Interviewer: The target is a bacterial HPt domain-containing protein: MTIVYEIDKELEEIVPAFMNARNKDIELLKNFFAEKNYEEIRSIGHKVKGTAGSYEFMGLSEIGGKMEKAATDHDDASLEKLIVEYEDHVSQIQIKYI

The starting antibody Fv, numbered sequentially along each chain, is: VH: QVQLQESGPGLVKPSETLSLTCTVSGGPLILKGIYLTWIRQSPGKGLEWIGHIDDDGDTYYNPSLKSRLTISIDTSKTQFSLKLSSVTAADTAIYYCVRITEFFEFGIWGQGTMVTVSS VL: DIQMTQSPSSLSASVGDRVTITCQASQDIGNNLNWYQQKPGKAPKLLIYDRFYLETGVPSRFSGSGSGTDFTFTISSLQPEDIATYFCQHYDDTTSAFGGGTKVEIK

The two are predicted to dock like this:
């Protein structure tokens, strides 16, 4: 299954770096969750929410915001599900420049 | 591809105004999530952030320079500029313009231009 | 204002050595700390952003760690091409500050 984002062509130079960073977040999130390092998860969620929002990856931005809140609340059940959702989302992204 | 090029005089007399422009080619000057930034580098102070304009057009300046500093945009020429008044020898530096993402994950740097403040 | 204190100001090491550079912020800056490499005559190059993240194409011998006020940059096995000056940088949406730099040379 794929998740198609229609992205302003003017962002084409930035999006590869953005996607590289979001892919690296997958392993970091898993490791920090295993360590119960909620502050680090919160920080990643905050950055995903902000960067994805700025570049019009709104579905990903929403997941980032949910991770930020769940980490703030130390909500392990939600975090476990959200980290899986994050990984699935990022791995399925396809970009169509408009 | 987006490219940045600084231009301006390489020599400025003390007490005068240093004026530089950065020409952005290969892409838009203003883009959501992008800051238009000036950074300088001198032997005495190393790398120093001067200031930036965010994607809403708001300016933010290094407090040590703020009273002498103006950063502005000229969309008709795809340029942004730096004006630093009342310069002294301490303002001698290589000046870089930088187009950088708001979370500093990616940036495009100009080549830098040397500005010497001397009689 | 946030001040970044970087140490040492210079160091000399052999090929293969582990090199460590530190930055200390004057107040808690969370995770907002980058590392740059600058070779003579070139603009600075971003190596590491937000303490941990290697830029694309940056070799895995480079790493960063820390949080809050104390941050460390490491080259696990120094190579000849790593001769450069390294800078830390704090940022947020309204300001940025650089450390004083560390010149790394090979013995």
């Amino acid at each position: 299954m794929t998740i198609v984002y229609e992205i302003d062509k003017e962002l084409e130079e930035i999006v590869p770096a953005f996607m590289n960073a979001r892919n690296k977040d997958i392993e970091l999130l898993k490791n920090f969750f295993a360590e119960k390092n909620y502050e680090e998860i919160r920080s990643i969620g905050h950055k995903v929410k902000g960067t994805a929002g700025s570049y019009e990856f709104m579905g990903l931005s929403e997941i980032g915001g949910k991770m930020e809140k769940a980490a703030t609340d130390h909500d392990d059940a939600s975090l476990e599900k959200l980290i899986v959702e994050y990984e699935d989302h990022v791995s399925q992204i396809q970009i169509k420049y408009i | 591809q987006v490219q940045l090029q600084e231009s301006g005089p390489g020599l400025v007399k003390p007490s005068e105004t240093l004026s530089l422009t950065c020409t952005v080619s290969g892409g838009p000057l203003i883009l959501k999530g992008i800051y238009l930034t000036w950074i300088r580098q001198s032997p005495g102070k190393g790398l120093e952030w001067i200031g930036h304009i965010d994607d809403d057009g708001d300016t933010y300046y290094n407090p040590s320079l703020k009273s002498r500093l103006t950063i502005s945009i000229d969309t008709s020429k795809t340029q942004f500029s730096l004006k630093l008044s009342s310069v002294t020898a301490a303002d001698t530096a290589i000046y870089y313009c930088v187009r950088i993402t708001e979370f500093f994950e990616f940036g495009i740097w100009g080549q830098g231009t040397m500005v010497t403040v001397s009689s | 204002d946030i001040q970044m204190t970087q140490s040492p100001s210079s160091l000399s090491a052999s090929v293969g050595d582990r090199v460590t550079i530190t930055c200390q912020a004057s107040q808690d800056i969370g995770n907002n700390l980058n590392w740059y490499q600058q070779k003579p005559g070139k603009a600075p190059k971003l190596l590491i952003y937000d303490r941990f993240y290697l830029e694309t194409g940056v070799p895995s011998r480079f790493s960063g760690s820390g949080s809050g006020t104390d941050f460390t940059f490491t080259i696990s096995s120094l190579q000849p091409e790593d001769i450069a000056t390294y800078f830390c940088q704090h940022y947020d949406d309204t300001t940025s500050a650089f450390g004083g730099g560390t010149k790394v040379e090979i013995k």

Designer: Every structure and outcome here is a computed prediction, not a laboratory measurement.

Interviewer: The first trial makes heavy-chain P28R and light-chain T56I. Should binding be worse than at the start?

Designer: No, it should be better, so both stay. In CDR-H1, proline only rests against target E10, while arginine forms salt bridges with both E10 and D8. In CDR-L2, isoleucine trades a hydrogen bond to target N20 for packing against P16 and N20. Either change could help.

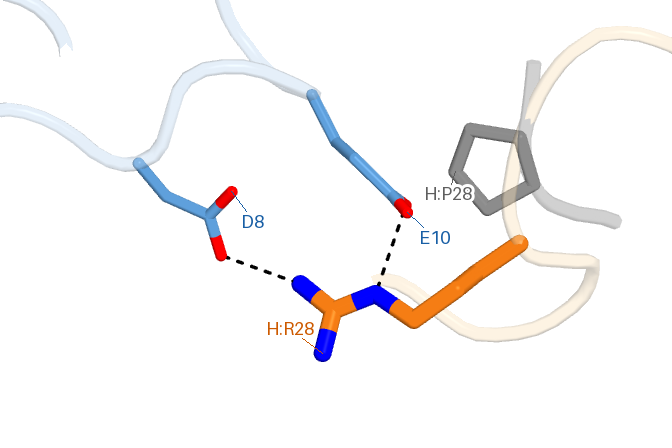
Heavy-chain P28R beside target D8 and E10, with the old side chain gray, the new one orange and target residues blue. Throughout, dashed lines are the polar contacts of just the one model drawn; only those that persist from model to model count as bonds in the text.

Interviewer: True or false: adding heavy-chain L31F, G33S and F106I changes predicted binding very little.

Designer: False; it improves, and all three stay. The ring at 31 reaches target I14 as well as E10. In CDR-H3, isoleucine 106 keeps target I14 and swaps A17 for E13, while position 33 stays marginal. Fuller coverage of the greasy I14 may explain the gain.

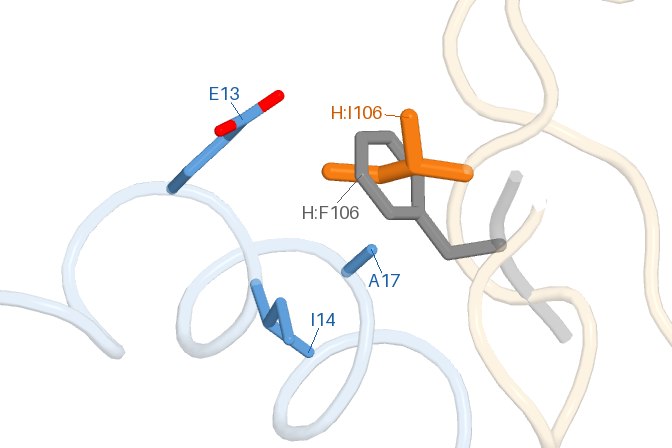
Heavy-chain F106I with target E13, I14 and A17.

Interviewer: Up, down or flat: predicted binding after heavy-chain F31Y with light-chain N31H and Y53E?

Designer: Far down. Light-chain Y53, in CDR-L2, lies against target A21, K24, D25, L28 and K47 and hydrogen-bonds to D25. Glutamate loses all that and sets one negative charge beside another, the likeliest problem. Heavy-chain Y31 also leaves target E10 and I14 for L11 and E13, while light-chain H31 keeps the bond to target S43.

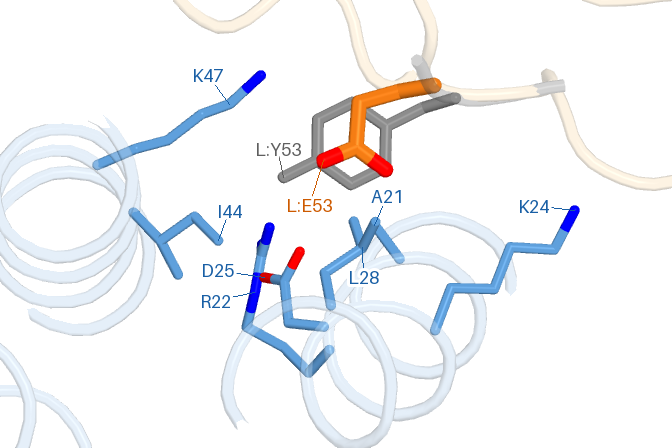
Light-chain Y53E amid target residues including K24, D25 and L28.

Interviewer: Should heavy-chain S33N with light-chain N31Y and Y53H bind worse than the best design so far?

Designer: Yes, far worse in the prediction. Histidine only grazes tyrosine's partners, target K24, D25 and L28, perhaps because it is shorter, and the antibody shifts. A new hydrogen bond from heavy-chain N33 to target S54 doesn't compensate, nor does light-chain Y31 holding target S43.

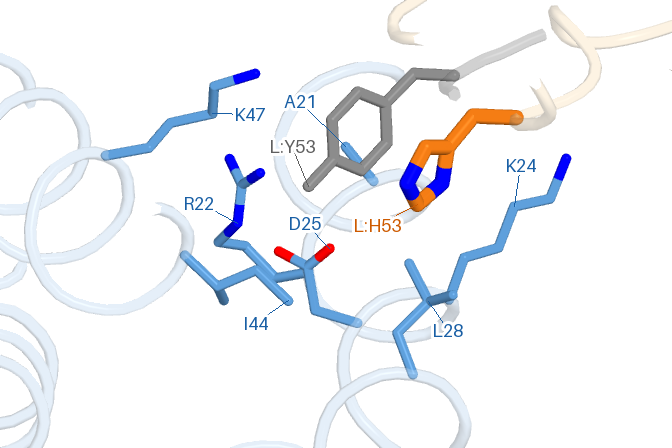
Light-chain Y53H near target K24, D25 and L28.

Interviewer: True or false: heavy-chain R28K with light-chain Y49H hardly changes expected binding.

Designer: False; it improves, and both are kept. Lysine preserves the salt bridge to target E10, and framework position 49 scarcely meets the target with either ring, so the direct contacts don't explain it. Elsewhere, heavy-chain E105 gains a hydrogen bond to target T51, and I106 reaches target A17.

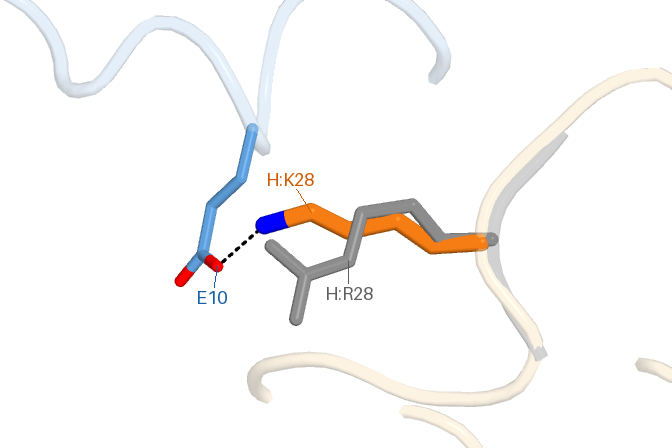
Heavy-chain R28K beside target E10.

Interviewer: Heavy-chain K28P with light-chain F52I: is the prediction up, down or flat?

Designer: Down. Proline, being uncharged, gives up the salt bridge to target E10. In CDR-L2, isoleucine still touches target L28 but loses the phenylalanine's contact with F32. Either loss could matter.

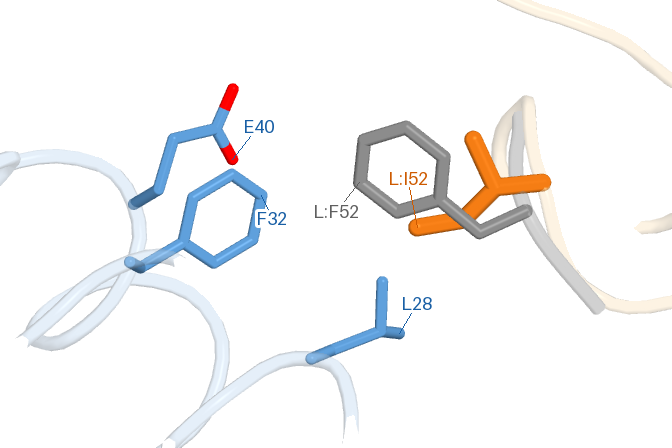
Light-chain F52I with target L28, F32 and E40.

Interviewer: Should heavy-chain I106V with light-chain L54V weaken binding?

Designer: No, it should be about the same, and neither is adopted. Valine 106 loses target E13 and A17 but holds I14, possibly the contact that counts. Light-chain 54 bonds to target N20 through the backbone, which survives the swap.

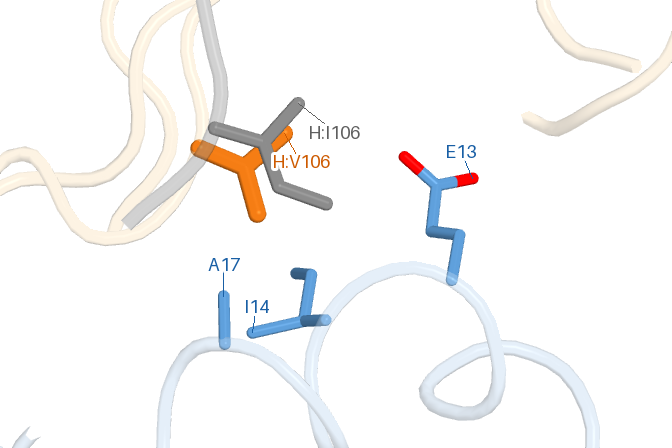
Heavy-chain I106V with target E13, I14 and A17.

Interviewer: True or false: heavy-chain F103Y and E105K leave modelled binding much as it is.

Designer: False; it deteriorates sharply. Both sit in CDR-H3. Either ring at 103 covers target G50 and T51. But glutamate 105 packs against target A17 and Y55 and hydrogen-bonds to T51 and Y55, whereas lysine finds no stable partner. That makes the charge reversal the stronger suspect.

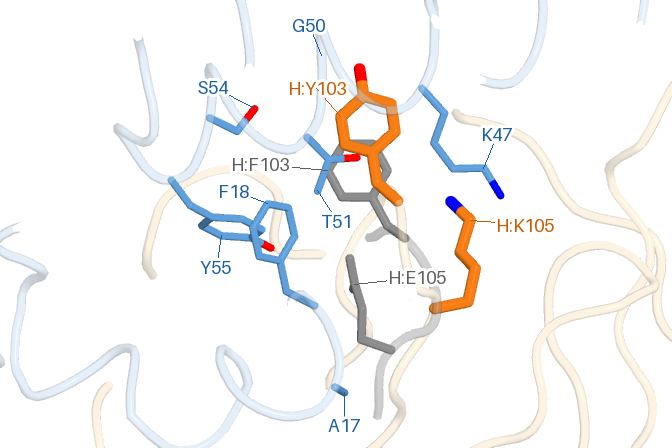
Heavy-chain F103Y and E105K with target residues including A17, G50, T51 and Y55.

Interviewer: Up, down or flat in the prediction: heavy-chain E105M with light-chain L54R?

Designer: Down. Methionine nestles against target F18, T51 and Y55 but cannot replace glutamate's hydrogen bonds. Arginine keeps the backbone bond to target N20, yet brings positive charge near K24, which may also hurt.

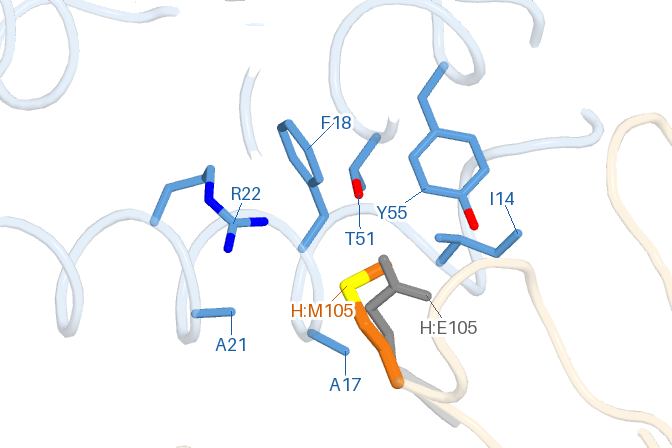
Heavy-chain E105M near target A17, F18, T51 and Y55.

Interviewer: Should heavy-chain K28R with light-chain H49Y and I56T bind worse than the best design so far?

Designer: Yes, it should be far worse. Arginine touches target E10 without a salt bridge here, and position 49 remains peripheral. Threonine merely brushes target N20, where isoleucine covers P16, A17 and N20. Only I56T separates this variant from the second trial's design, which suggests that hydrophobic packing matters at 56.

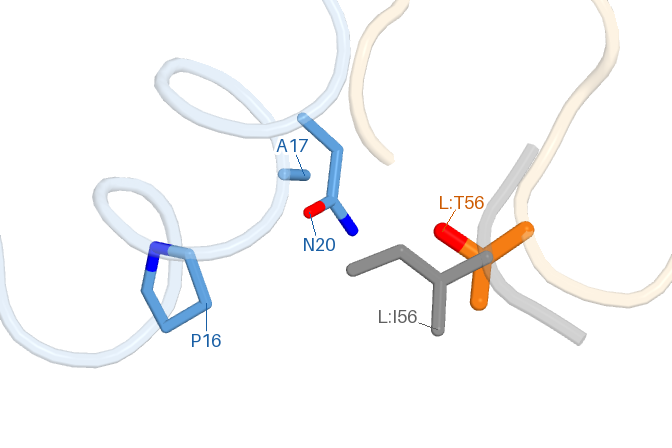
Light-chain I56T with target P16, A17 and N20.

Interviewer: True or false: heavy-chain F31M with light-chain D50L has little predicted effect on binding.

Designer: False; it falls steeply. Phenylalanine spans target E10, L11 and I14, while methionine meets E13 and I14. In CDR-L2, leucine touches target K47 but cannot form aspartate's salt bridge, probably leaving that charge less well satisfied.

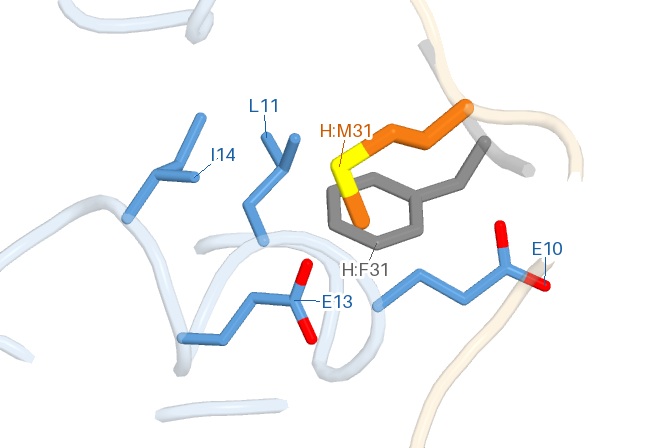
Heavy-chain F31M with target E10, L11, E13 and I14.

Interviewer: Light-chain Y53F and L54T: is expected binding up, down or flat?

Designer: Far down. Without the hydroxyl, ring 53 loses its hydrogen bond to target D25, leaves A21 and K24, and settles against L28 and I44. The hydroxyl may be what positions it. Position 54 also trades its backbone bond to target N20 for a hydrogen bond to K24.

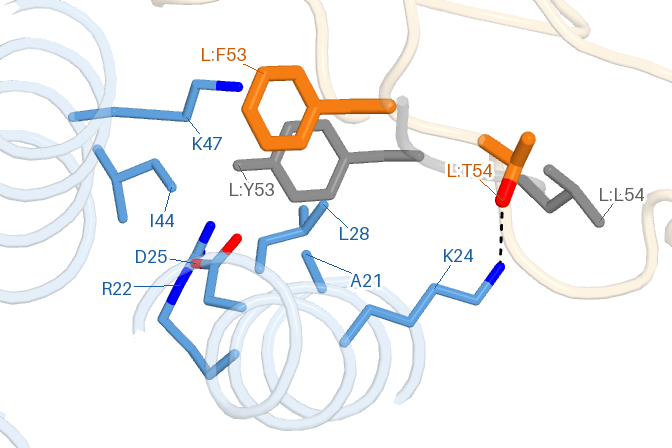
Light-chain Y53F and L54T near target K24, D25, L28 and I44.

Interviewer: Should heavy-chain E105I with light-chain D50W reduce binding?

Designer: Yes, that is the prediction. Isoleucine lies against target A17, F18 and Y55, and tryptophan against S43, I44 and K47. The hydrogen bonds to T51 and Y55 and the salt bridge to K47 vanish, and extra packing seems a poor substitute.

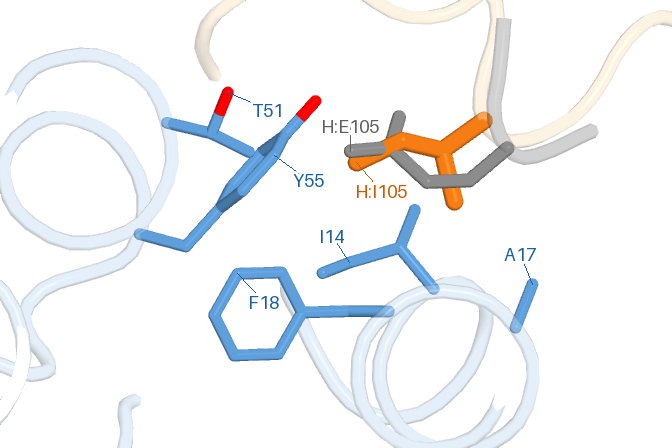
Heavy-chain E105I near target A17, F18, T51 and Y55.

Interviewer: True or false: heavy-chain F31L with light-chain R51H barely alters predicted binding.

Designer: False; it deteriorates greatly. Leucine keeps target E10 and I14 but loses L11. In CDR-L2, histidine, shorter than arginine and mostly neutral, drops the salt bridge to target E40. Light-chain N31 and S67 hydrogen-bond to E40 instead, apparently without making up the loss.

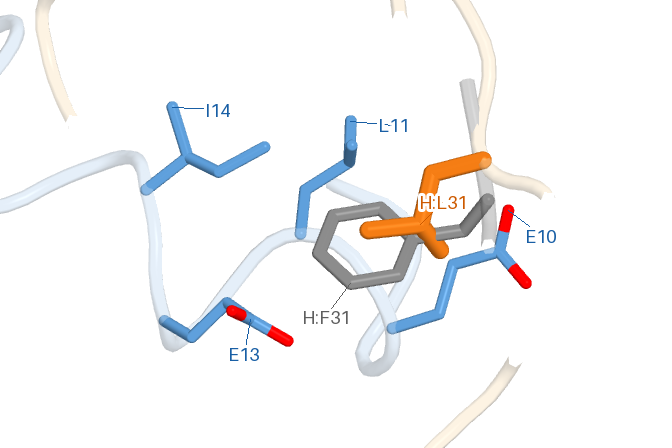
Heavy-chain F31L with target E10, L11, E13 and I14.

Interviewer: Up, down or flat: modelled binding after heavy-chain R99Q with light-chain Y53F and I56F?

Designer: Far down, and the antibody sits differently. Neutral glutamine loses CDR-H3's salt bridge to target E13. Phenylalanine 53 again abandons target D25 for L28 and I44, and phenylalanine 56 misses P16. Any of these could contribute.

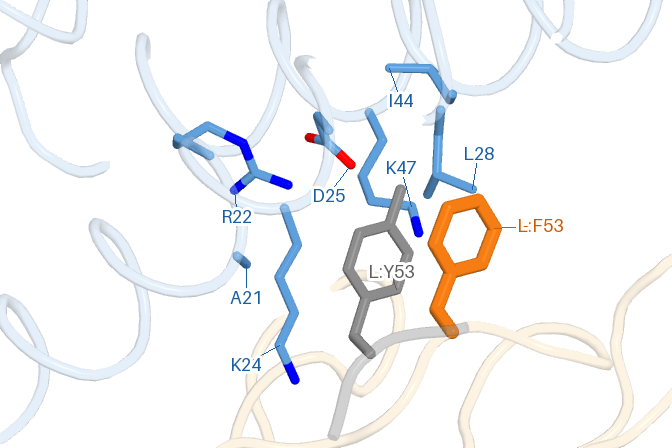
Light-chain Y53F amid target residues including D25, L28 and I44.

Interviewer: Should heavy-chain R99K with light-chain Y53F bind worse than the best design so far?

Designer: Yes, far worse by prediction. Lysine retains the salt bridge to target E13, but phenylalanine keeps only L28 of tyrosine's partners. Every variant with Y53F fares much worse, which points to the missing hydroxyl, though that mutation never appears alone.

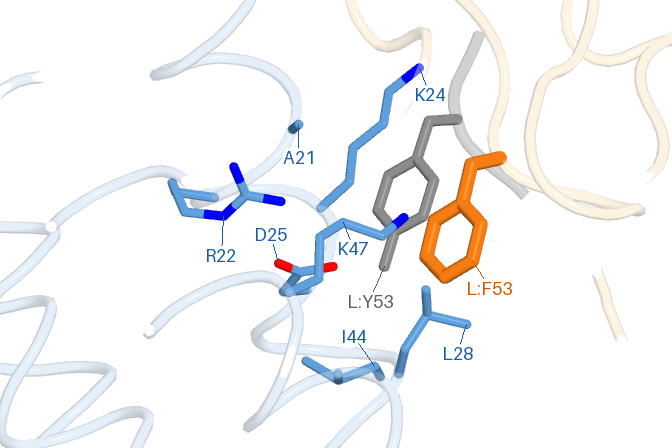
Light-chain Y53F near target A21, K24, D25 and L28.

Interviewer: Which design is best overall?

Designer: The fifth trial's, with heavy-chain P28K, L31F, G33S and F106I and light-chain Y49H and T56I. It is predicted to bind far better than the start, with a confidently modelled interface: VH: QVQLQESGPGLVKPSETLSLTCTVSGGKLIFKSIYLTWIRQSPGKGLEWIGHIDDDGDTYYNPSLKSRLTISIDTSKTQFSLKLSSVTAADTAIYYCVRITEFFEIGIWGQGTMVTVSS VL: DIQMTQSPSSLSASVGDRVTITCQASQDIGNNLNWYQQKPGKAPKLLIHDRFYLEIGVPSRFSGSGSGTDFTFTISSLQPEDIATYFCQHYDDTTSAFGGGTKVEIK

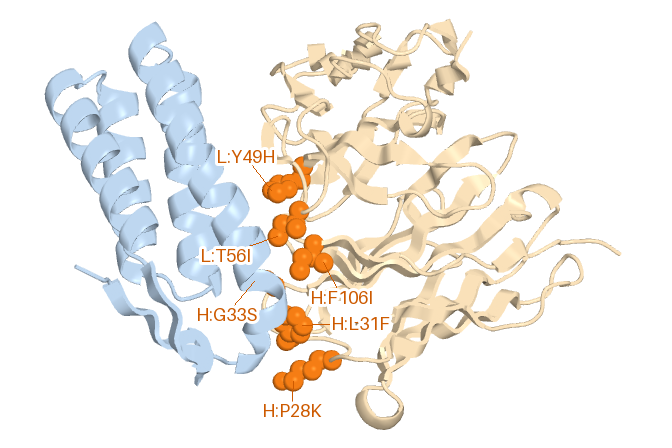
The final complex, with the target pale blue, the binder pale orange and side chains that differ from the start as orange spheres.

Interviewer: What does this target want from a binder?

Designer: The predictions favor matched charges: heavy-chain K28 and R99 against target E10 and E13, and light-chain D50 and R51 against target K47 and E40. They favor hydrogen bonds from light-chain Y53 to target D25 and from heavy-chain E105 to target T51 and Y55.

They also favor nonpolar packing: heavy-chain F31 and isoleucine or valine 106 over target I14, heavy-chain F103 over target G50 and T51, light-chain F52 on target L28 and F32, and light-chain I56 along target P16, A17 and N20.

Since the mutations come in groups, individual effects are inferred. Still, the predictions argue against replacing light-chain Y53, placing like charges together, or trading salt bridges and hydrogen bonds for hydrophobic bulk.